Our target was a thioredoxin from Bacteroidota, a member of a family of small redox proteins. The site on it combined an exposed strand with a largely hydrophobic patch bordered by a charged loop.

Here is the target's sequence: MKKLLAFTCIIAISCGLYAQESINKAQFIEKVWDFENDKDAIKLKSKVPVILDFYADWCRPCKMLEPELTALQKDYKGKLIIYRINVDKERNLAALFQASSLPTIFFIDKSGTATYVRGYRTKEELKQMVDTYLITAKKAK

And here is the 80-residue minibinder we started from: PRRLSPLELRMLFIRATIYVVMYRIEEIMEALGVVDEEYERLARRFEELMRIPDAEAELREVLAEFERLYAEMARRLARQ

Computed backbone of the complex, before any changes:
């Protein structure tokens, strides 16, 4: 029945603790950076800055980070986008970014300048990094 | 927080190039319906090098090996 299917979808979306999309290689190329054709510079596909959260299902600090990222996205709705990358499913993306300790979080501005941190961060710490590197980052010129 | 250094950027772009060549080889293996032992060996070596912070020379060697394997695999496909 259509209402049952819609109810199921609404429950899954509404009850999800995090709104951040977990993406695979094809989605990364489509939505973030086509590294297959832009190997000499990080050229963002997104019109806003991007945060990449490299995680694994077994990673407890990664689980702790999830509500912090949800709160961050809410504060910066429309001004940045957060994608999550499962390192066990996306080994080549993890290798590309050297995400060997978890979580690894990349902050990539519109110019393709990337800054990263490793380990759990609170929303307030993440906000400071966004304000420093993504929203108020210096122009290269 | 750390900005990607010039070394980290060079290694990122070398890794991106390796990834492209690996993808091309994987397409050929799928088309031929085969698994290549040399590819698996090189992939494991590339994976090991990911743990080394300053491995630019080693990554360039691995890239050269993947490029040679790609050329070999392309010739196999053309003979099919």
């Amino acid at each position: 029945m259509k209402k049952l299917l819609a109810f199921t979808c609404i429950i899954a979306i509404s009850c999800g603790l995090y709104a951040q999309e977990s993406i695979n290689k094809a989605q990364f190329i489509e939505k973030v950076w086509d590294f297959e054709n832009d190997k000499d510079a990080i050229k963002l596909k997104s019109k806003v800055p991007v945060i990449l959260d490299f995680y694994a299902d077994w990673c407890r600090p990664c689980k702790m980070l999830e509500p912090e990222l949800t709160a961050l996205q809410k504060d910066y709705k429309g001004k940045l986008i957060i994608y999550r990358i499962n390192v066990d499913k996306e080994r080549n993306l993890a290798a590309l970014f050297q995400a060997s300790s978890l979580p690894t979080i990349f902050f990539i501005d519109k110019s393709g300048t990337a800054t990263y941190v490793r380990g759990y961060r609170t929303k307030e710490e993440l906000k400071q990094m966004v304000d420093t590197y993504l929203i108020t980052a210096k122009k290269a010129k | 927080p750390r900005r990607l250094s010039p070394l980290e950027l060079r290694m990122l772009f070398i890794r991106a190039t390796i990834y492209v060549v690996m993808y091309r080889i994987e397409e050929i293996m799928e088309a031929l319906g085969v698994v290549d032992e040399e590819y698996e060996r090189l992939a494991r070596r590339f994976e090991e090098l990911m743990r080394i912070p300053d491995a630019e020379a080693e990554l360039r060697e691995v890239l050269a090996e993947f490029e040679r394997l790609y050329a070999e695999m392309a010739r196999r496909l053309a003979r099919q």

Every structure and every effect on binding here is a model's prediction, and none should be taken as an experimental result.

In the starting model, the binder's opening loop lay along the strand, its Arg2 and Leu4 making backbone hydrogen bonds with target Tyr116 and Ala114. Its first helix covered target Trp33, Phe35, Leu96 and Phe97 and ran past Lys39. Each round changed the binder and compared it with the best design so far, which I'll call the reference.

Relative to the starting reference, round one's Arg2Trp + Phe13Trp was predicted to bind far worse. Arg2 had hydrogen-bonded to target Tyr116, while Phe13, in the first helix, had rested on target Trp33, Lys39, Asp40 and Ala41. The variant could not be placed reliably. Tryptophan may have been too bulky, but we can't say at which position.

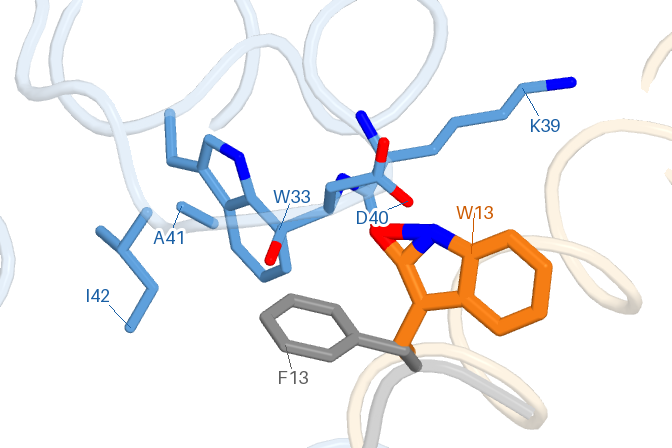
Phe13Trp is shown near target Trp33 and Lys39 to Ile42, with the old side chain gray, the new one orange and target residues blue. Each close-up shows one of several predicted models, with close polar atoms joined by dashes; the text follows the consensus of the predictions, so the two can differ.

When Leu12Trp was modeled in round two, the complex was destabilized. This helix leucine had nestled among target Trp33, Leu96 and Phe97, and the variant had no dependable placement. Perhaps that hydrophobic patch lacked room for a double ring.

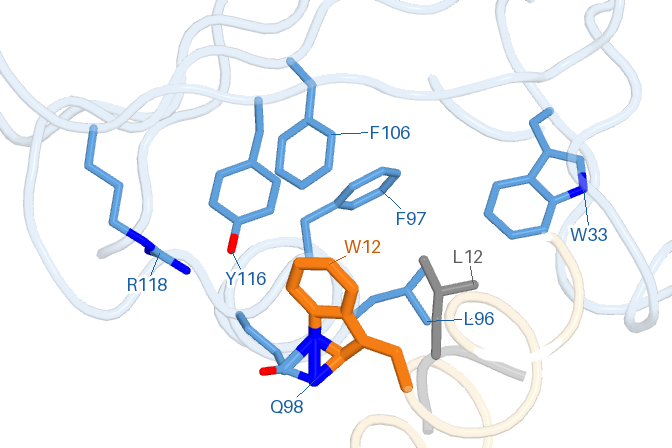
Leu12Trp is shown with target residues including Trp33, Leu96 and Phe97.

In round three, the prediction for Val20Asp placed it far below the reference. Valine had reached from the first helix to target Glu36 and Lys39. No trustworthy complex emerged, so repulsion between the aspartate and Glu36 is only a plausible explanation.

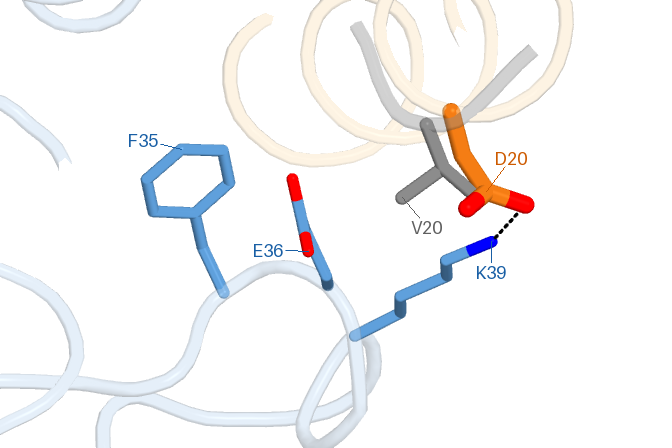
Val20Asp is shown beside target Phe35, Glu36 and Lys39.

The short version for Glu47Ile, in round four: likely no change in predicted binding. The glutamate, on the second helix, had no lasting target contact, and isoleucine only grazed target Arg91 and Asn92. The position seemed peripheral, and Glu47 stayed.

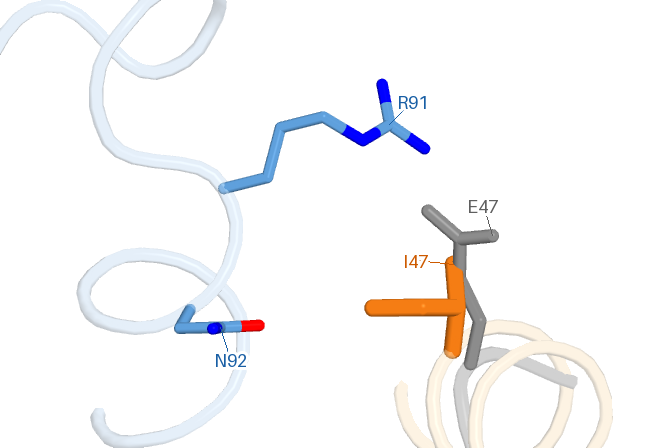
Glu47Ile is shown near target Arg91 and Asn92.

Against the reference, round five's Ala16Asp + Pro53Thr was expected to bind far worse. Ala16, in the first helix, had sat against target Phe35, whereas Pro53, in a loop, had only brushed target Gln98. Burying a charge beside an aromatic ring is my suspect, but the changes came together and the variant's placement was uncertain.

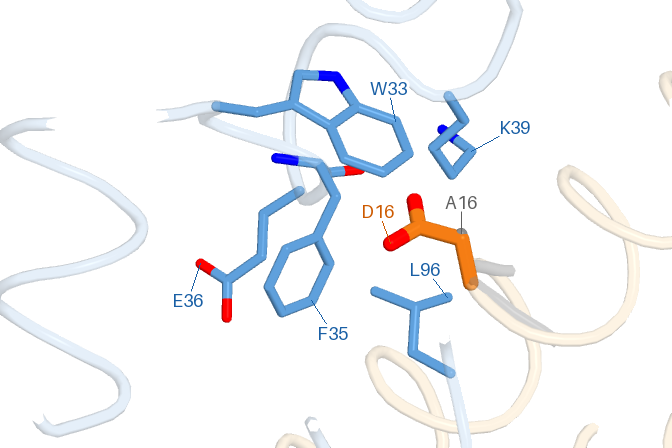
Ala16Asp, laid onto the earlier design's pose, is shown with target Trp33, Phe35, Glu36, Lys39 and Leu96.

When Thr17Gln was modeled in round six, the complex was stabilized. At this helix position both residues leaned on target Lys39; elsewhere, binder Glu8 lost its hydrogen bond to target Tyr116. Those contacts don't explain the gain, though glutamine's longer reach and neutral amide may have suited the target's polar loop. This variant became the reference.

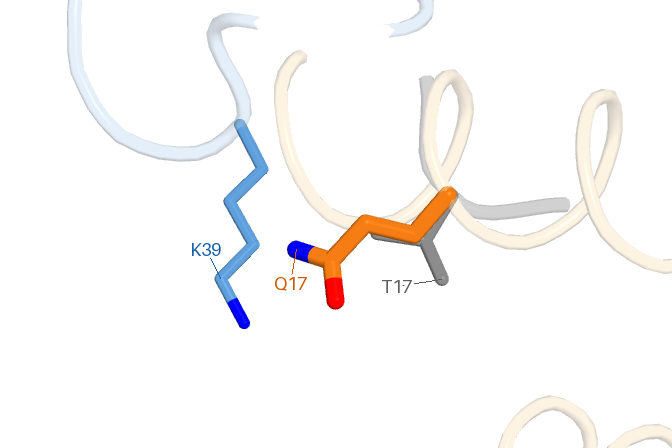
Thr17Gln is shown next to target Lys39.

In round seven, modeling Arg2His put it above the reference. Histidine kept both the backbone hydrogen bond and the packing with target Tyr116. Binder Ala16 picked up target Leu96, while Leu4, Leu12 and Arg15 lost touch with target Phe106, Phe97 and Leu96, respectively. A compact ring may have sat better against the tyrosine, although the contacts don't settle it. His2 was carried forward alongside Gln17.

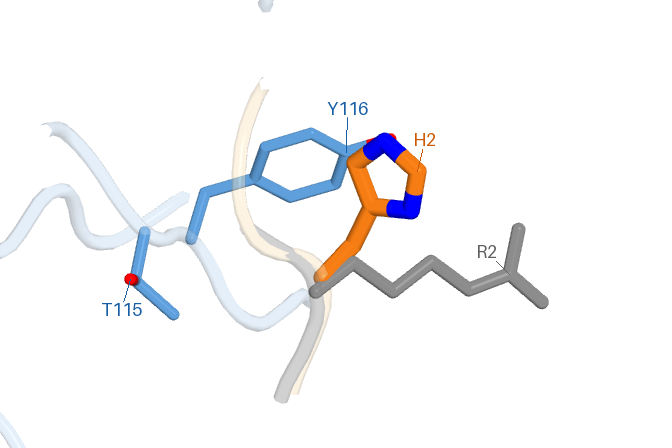
Arg2His is shown beside target Thr115 and Tyr116.

The forecast for Gln17Glu, in round eight: likely worse binding. Glutamate still lay against target Lys39, and you might have expected the opposite charges to help, but no salt bridge appeared. Binder Leu12 and Arg15 regained their lost contacts, and Ala16 let go of target Leu96. Possibly what mattered was glutamine's ability to donate a hydrogen bond.

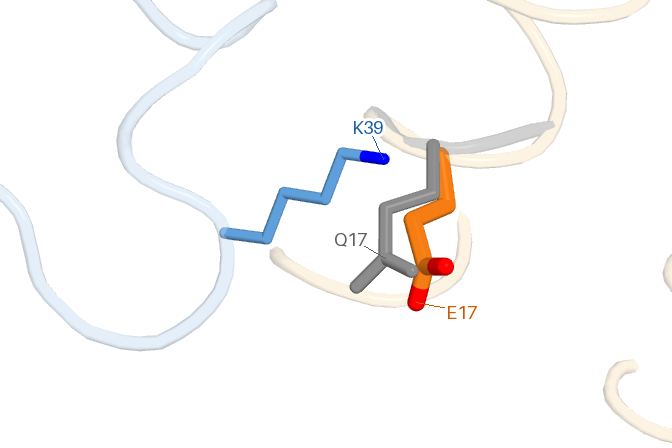
Gln17Glu is shown with target Lys39.

Relative to the reference, round nine's Ala16Met was predicted to bind far worse. Alanine had touched target Phe35 and Leu96, and methionine added Phe28, Trp33 and Phe97. Meanwhile binder Leu12 lost target Leu96, and binder Tyr19 met target Lys25. I read this as crowding: a long side chain can touch more while disturbing how its helix sits.

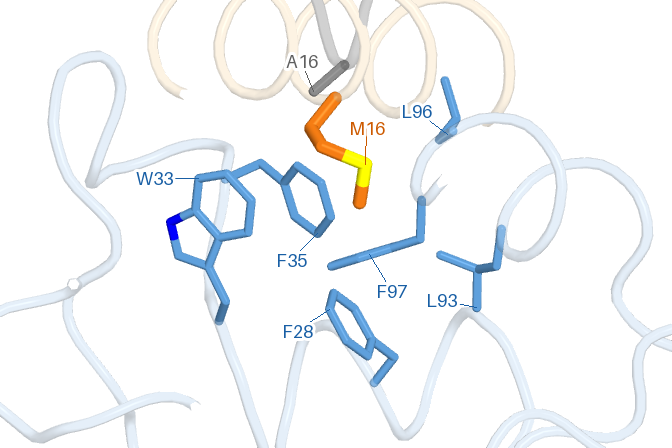
Ala16Met is shown among target Phe28, Trp33, Phe35, Leu93, Leu96 and Phe97.

When Pro1Trp was modeled in round ten, the complex was destabilized. At the binder's tip, proline had rested on target Val117 and Tyr133. Tryptophan kept Val117 but traded Tyr133 for target Phe107, Thr115 and Met129. That new surface apparently did not make up for proline's fit or rigidity.

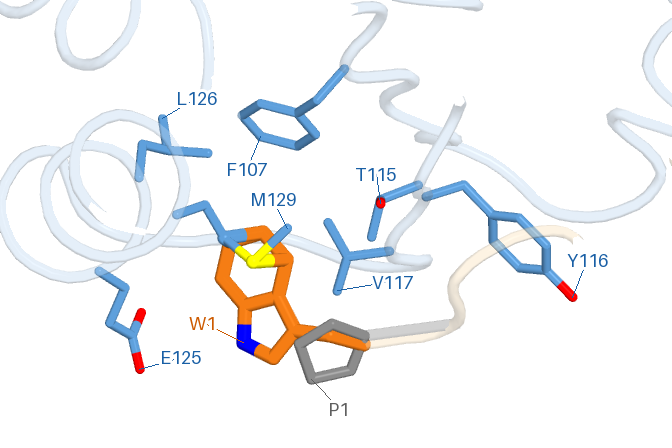
Pro1Trp is shown with target residues including Phe107, Thr115, Val117 and Met129.

In round eleven, the prediction for Gln17Val placed it far below the reference. The contact with target Lys39 disappeared, although binder Leu4 and Leu12 recovered target Phe106 and Phe97. Valine is short, nonpolar and branched near the backbone, so it probably served neither the target's loop nor its own helix.

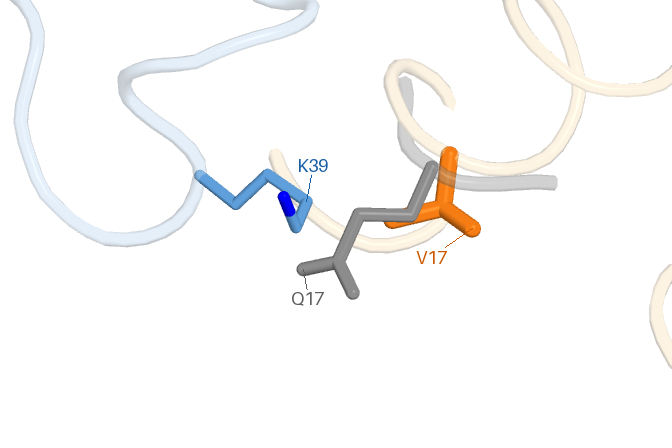
Gln17Val is shown near target Lys39.

The short version for Phe13Val + Tyr19Phe, in round twelve: better predicted binding. Valine kept target Trp33, Asp40 and Ala41 but gave up Lys39 and Ile42. Farther along the helix, Phe19 kept target Asn92 and Leu96 and added Ala95. Binder Leu12 gained target Ile42 and Phe97, and binder Leu4 regained target Phe106. Trimming a ring and a hydroxyl may have let the helix settle, but neither change can take the credit alone. Both entered the reference.

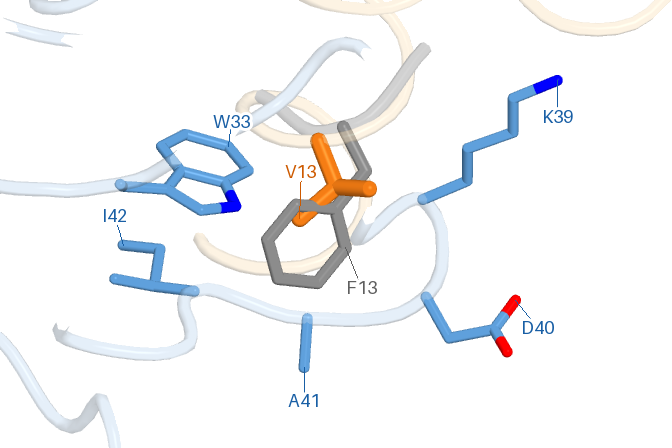
Phe13Val is shown with target Trp33, Lys39, Asp40, Ala41 and Ile42.

Compared with that new reference, round thirteen's Leu12Phe + Val20Ala was expected to bind worse. Position 12 still touched target Trp33, Ile42, Leu96 and Phe97, and position 20 still touched target Phe35 and Glu36. However, binder Leu4 lost target Phe106, and binder Val13 lost target Trp33. Extra bulk at one position, reduced packing at the other, or both could have been responsible.

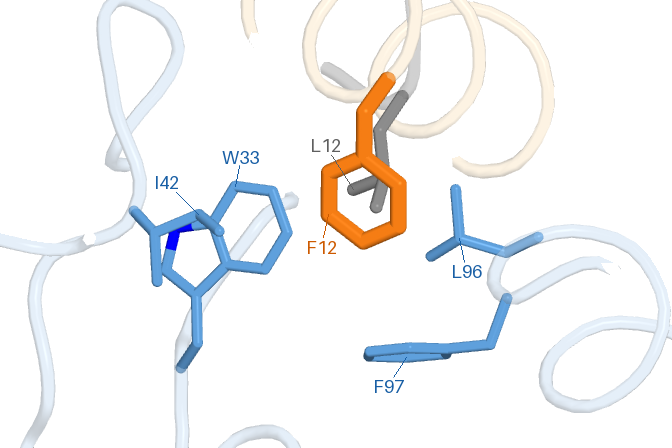
Leu12Phe is shown among target Trp33, Ile42, Leu96 and Phe97.

When Arg3Leu was modeled in round fourteen, the complex was essentially unaffected. In the opening loop, arginine had leaned on target Thr113, while leucine only skimmed Thr113, Ala114 and Thr115. This side chain seemed to contribute little, and Arg3 stayed.

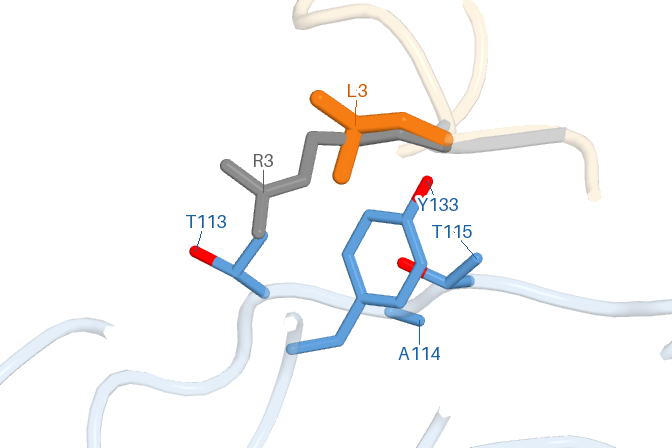
Arg3Leu is shown near target Thr113, Ala114, Thr115 and Tyr133.

In round fifteen, modeling Tyr23Gln put it about level with the reference. Both side chains scarcely reached from the first helix to target Lys25, which suggested a position at the rim of the interface. The reference kept its tyrosine.

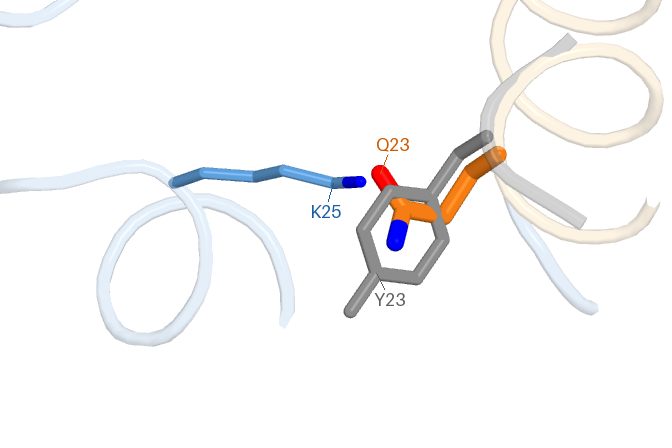
Tyr23Gln is shown with target Lys25.

The forecast for His2Leu, in round sixteen: likely worse binding. Leucine preserved the backbone hydrogen bond and the packing with target Tyr116, so the contacts offered no explanation. Histidine's flat, polar ring may simply have been the better partner for that tyrosine.

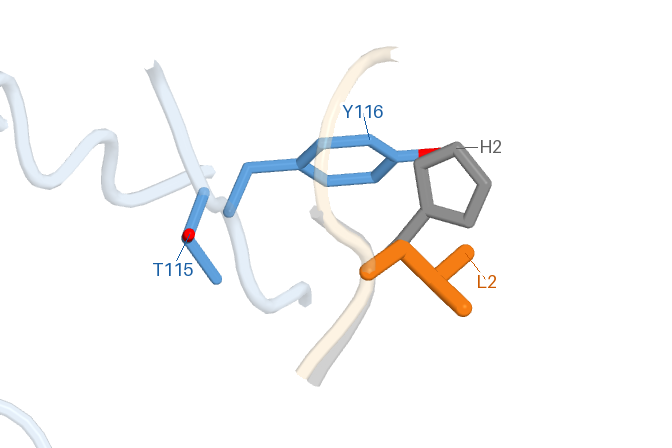
His2Leu is shown beside target Thr115 and Tyr116.

Relative to the reference, round seventeen's Leu4Phe + Arg15Gln was predicted to bind worse. In the loop, phenylalanine kept leucine's contacts with target Phe106, Ala114 and Tyr116. In the helix, arginine had hydrogen-bonded to the backbone of target Leu96 and lain against Gln98, whereas glutamine hardly reached Leu96. Binder Phe19 also lost target Ala95, and binder Met50 lost its backbone hydrogen bond to target Gln98. The losses pointed toward position 15, but that change was never tested alone.

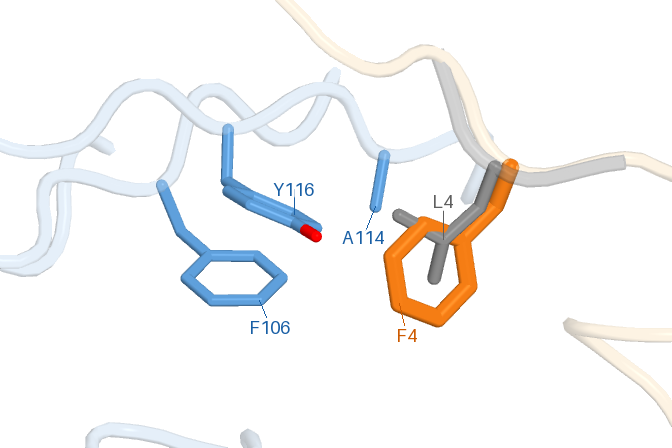
Leu4Phe is shown with target Phe106, Ala114 and Tyr116.

The best design of the series therefore carried Arg2His + Phe13Val + Thr17Gln + Tyr19Phe. It was predicted to bind far better than the start, and its interface was modeled with confidence.

Here is its sequence: PHRLSPLELRMLVIRAQIFVVMYRIEEIMEALGVVDEEYERLARRFEELMRIPDAEAELREVLAEFERLYAEMARRLARQ

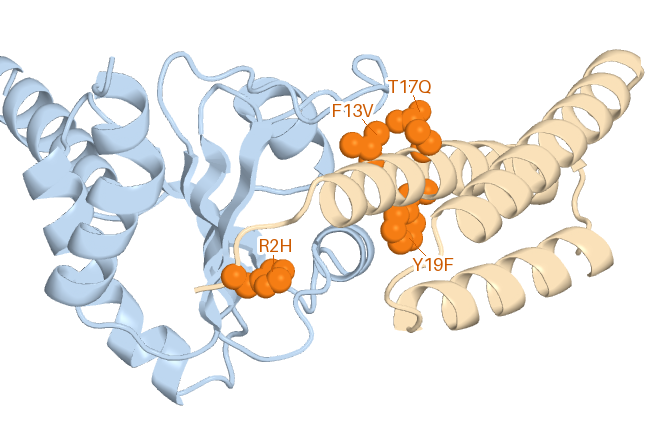
The whole final complex is shown with the target pale blue, the binder pale orange and the side chains that differ from the start as orange spheres.

So what did this target want from a binder? Along the strand, the predictions favored a loop with backbone hydrogen bonds to target Ala114 and Tyr116, carrying proline at position 1, histidine at 2 and leucine at 4. Over the hydrophobic patch, they favored modest sizes, with leucine at 12 and a small alanine at 16, flanked by the pairing of Val13 and Phe19, and by Val20.

At the edges, they favored long side chains able to donate hydrogen bonds. In the final model, binder Gln17 bonded to the backbone of target Phe35, and binder Arg15 to that of target Leu96. Binder positions 3, 23 and 47 each tolerated the one replacement tried.

The predictions went against tryptophan at 1 or 12, leucine at 2, methionine at 16, valine at 17, and acidic residues at 17 or 20. On this surface, they favored side chains that fitted the available space over those that merely touched more of the target.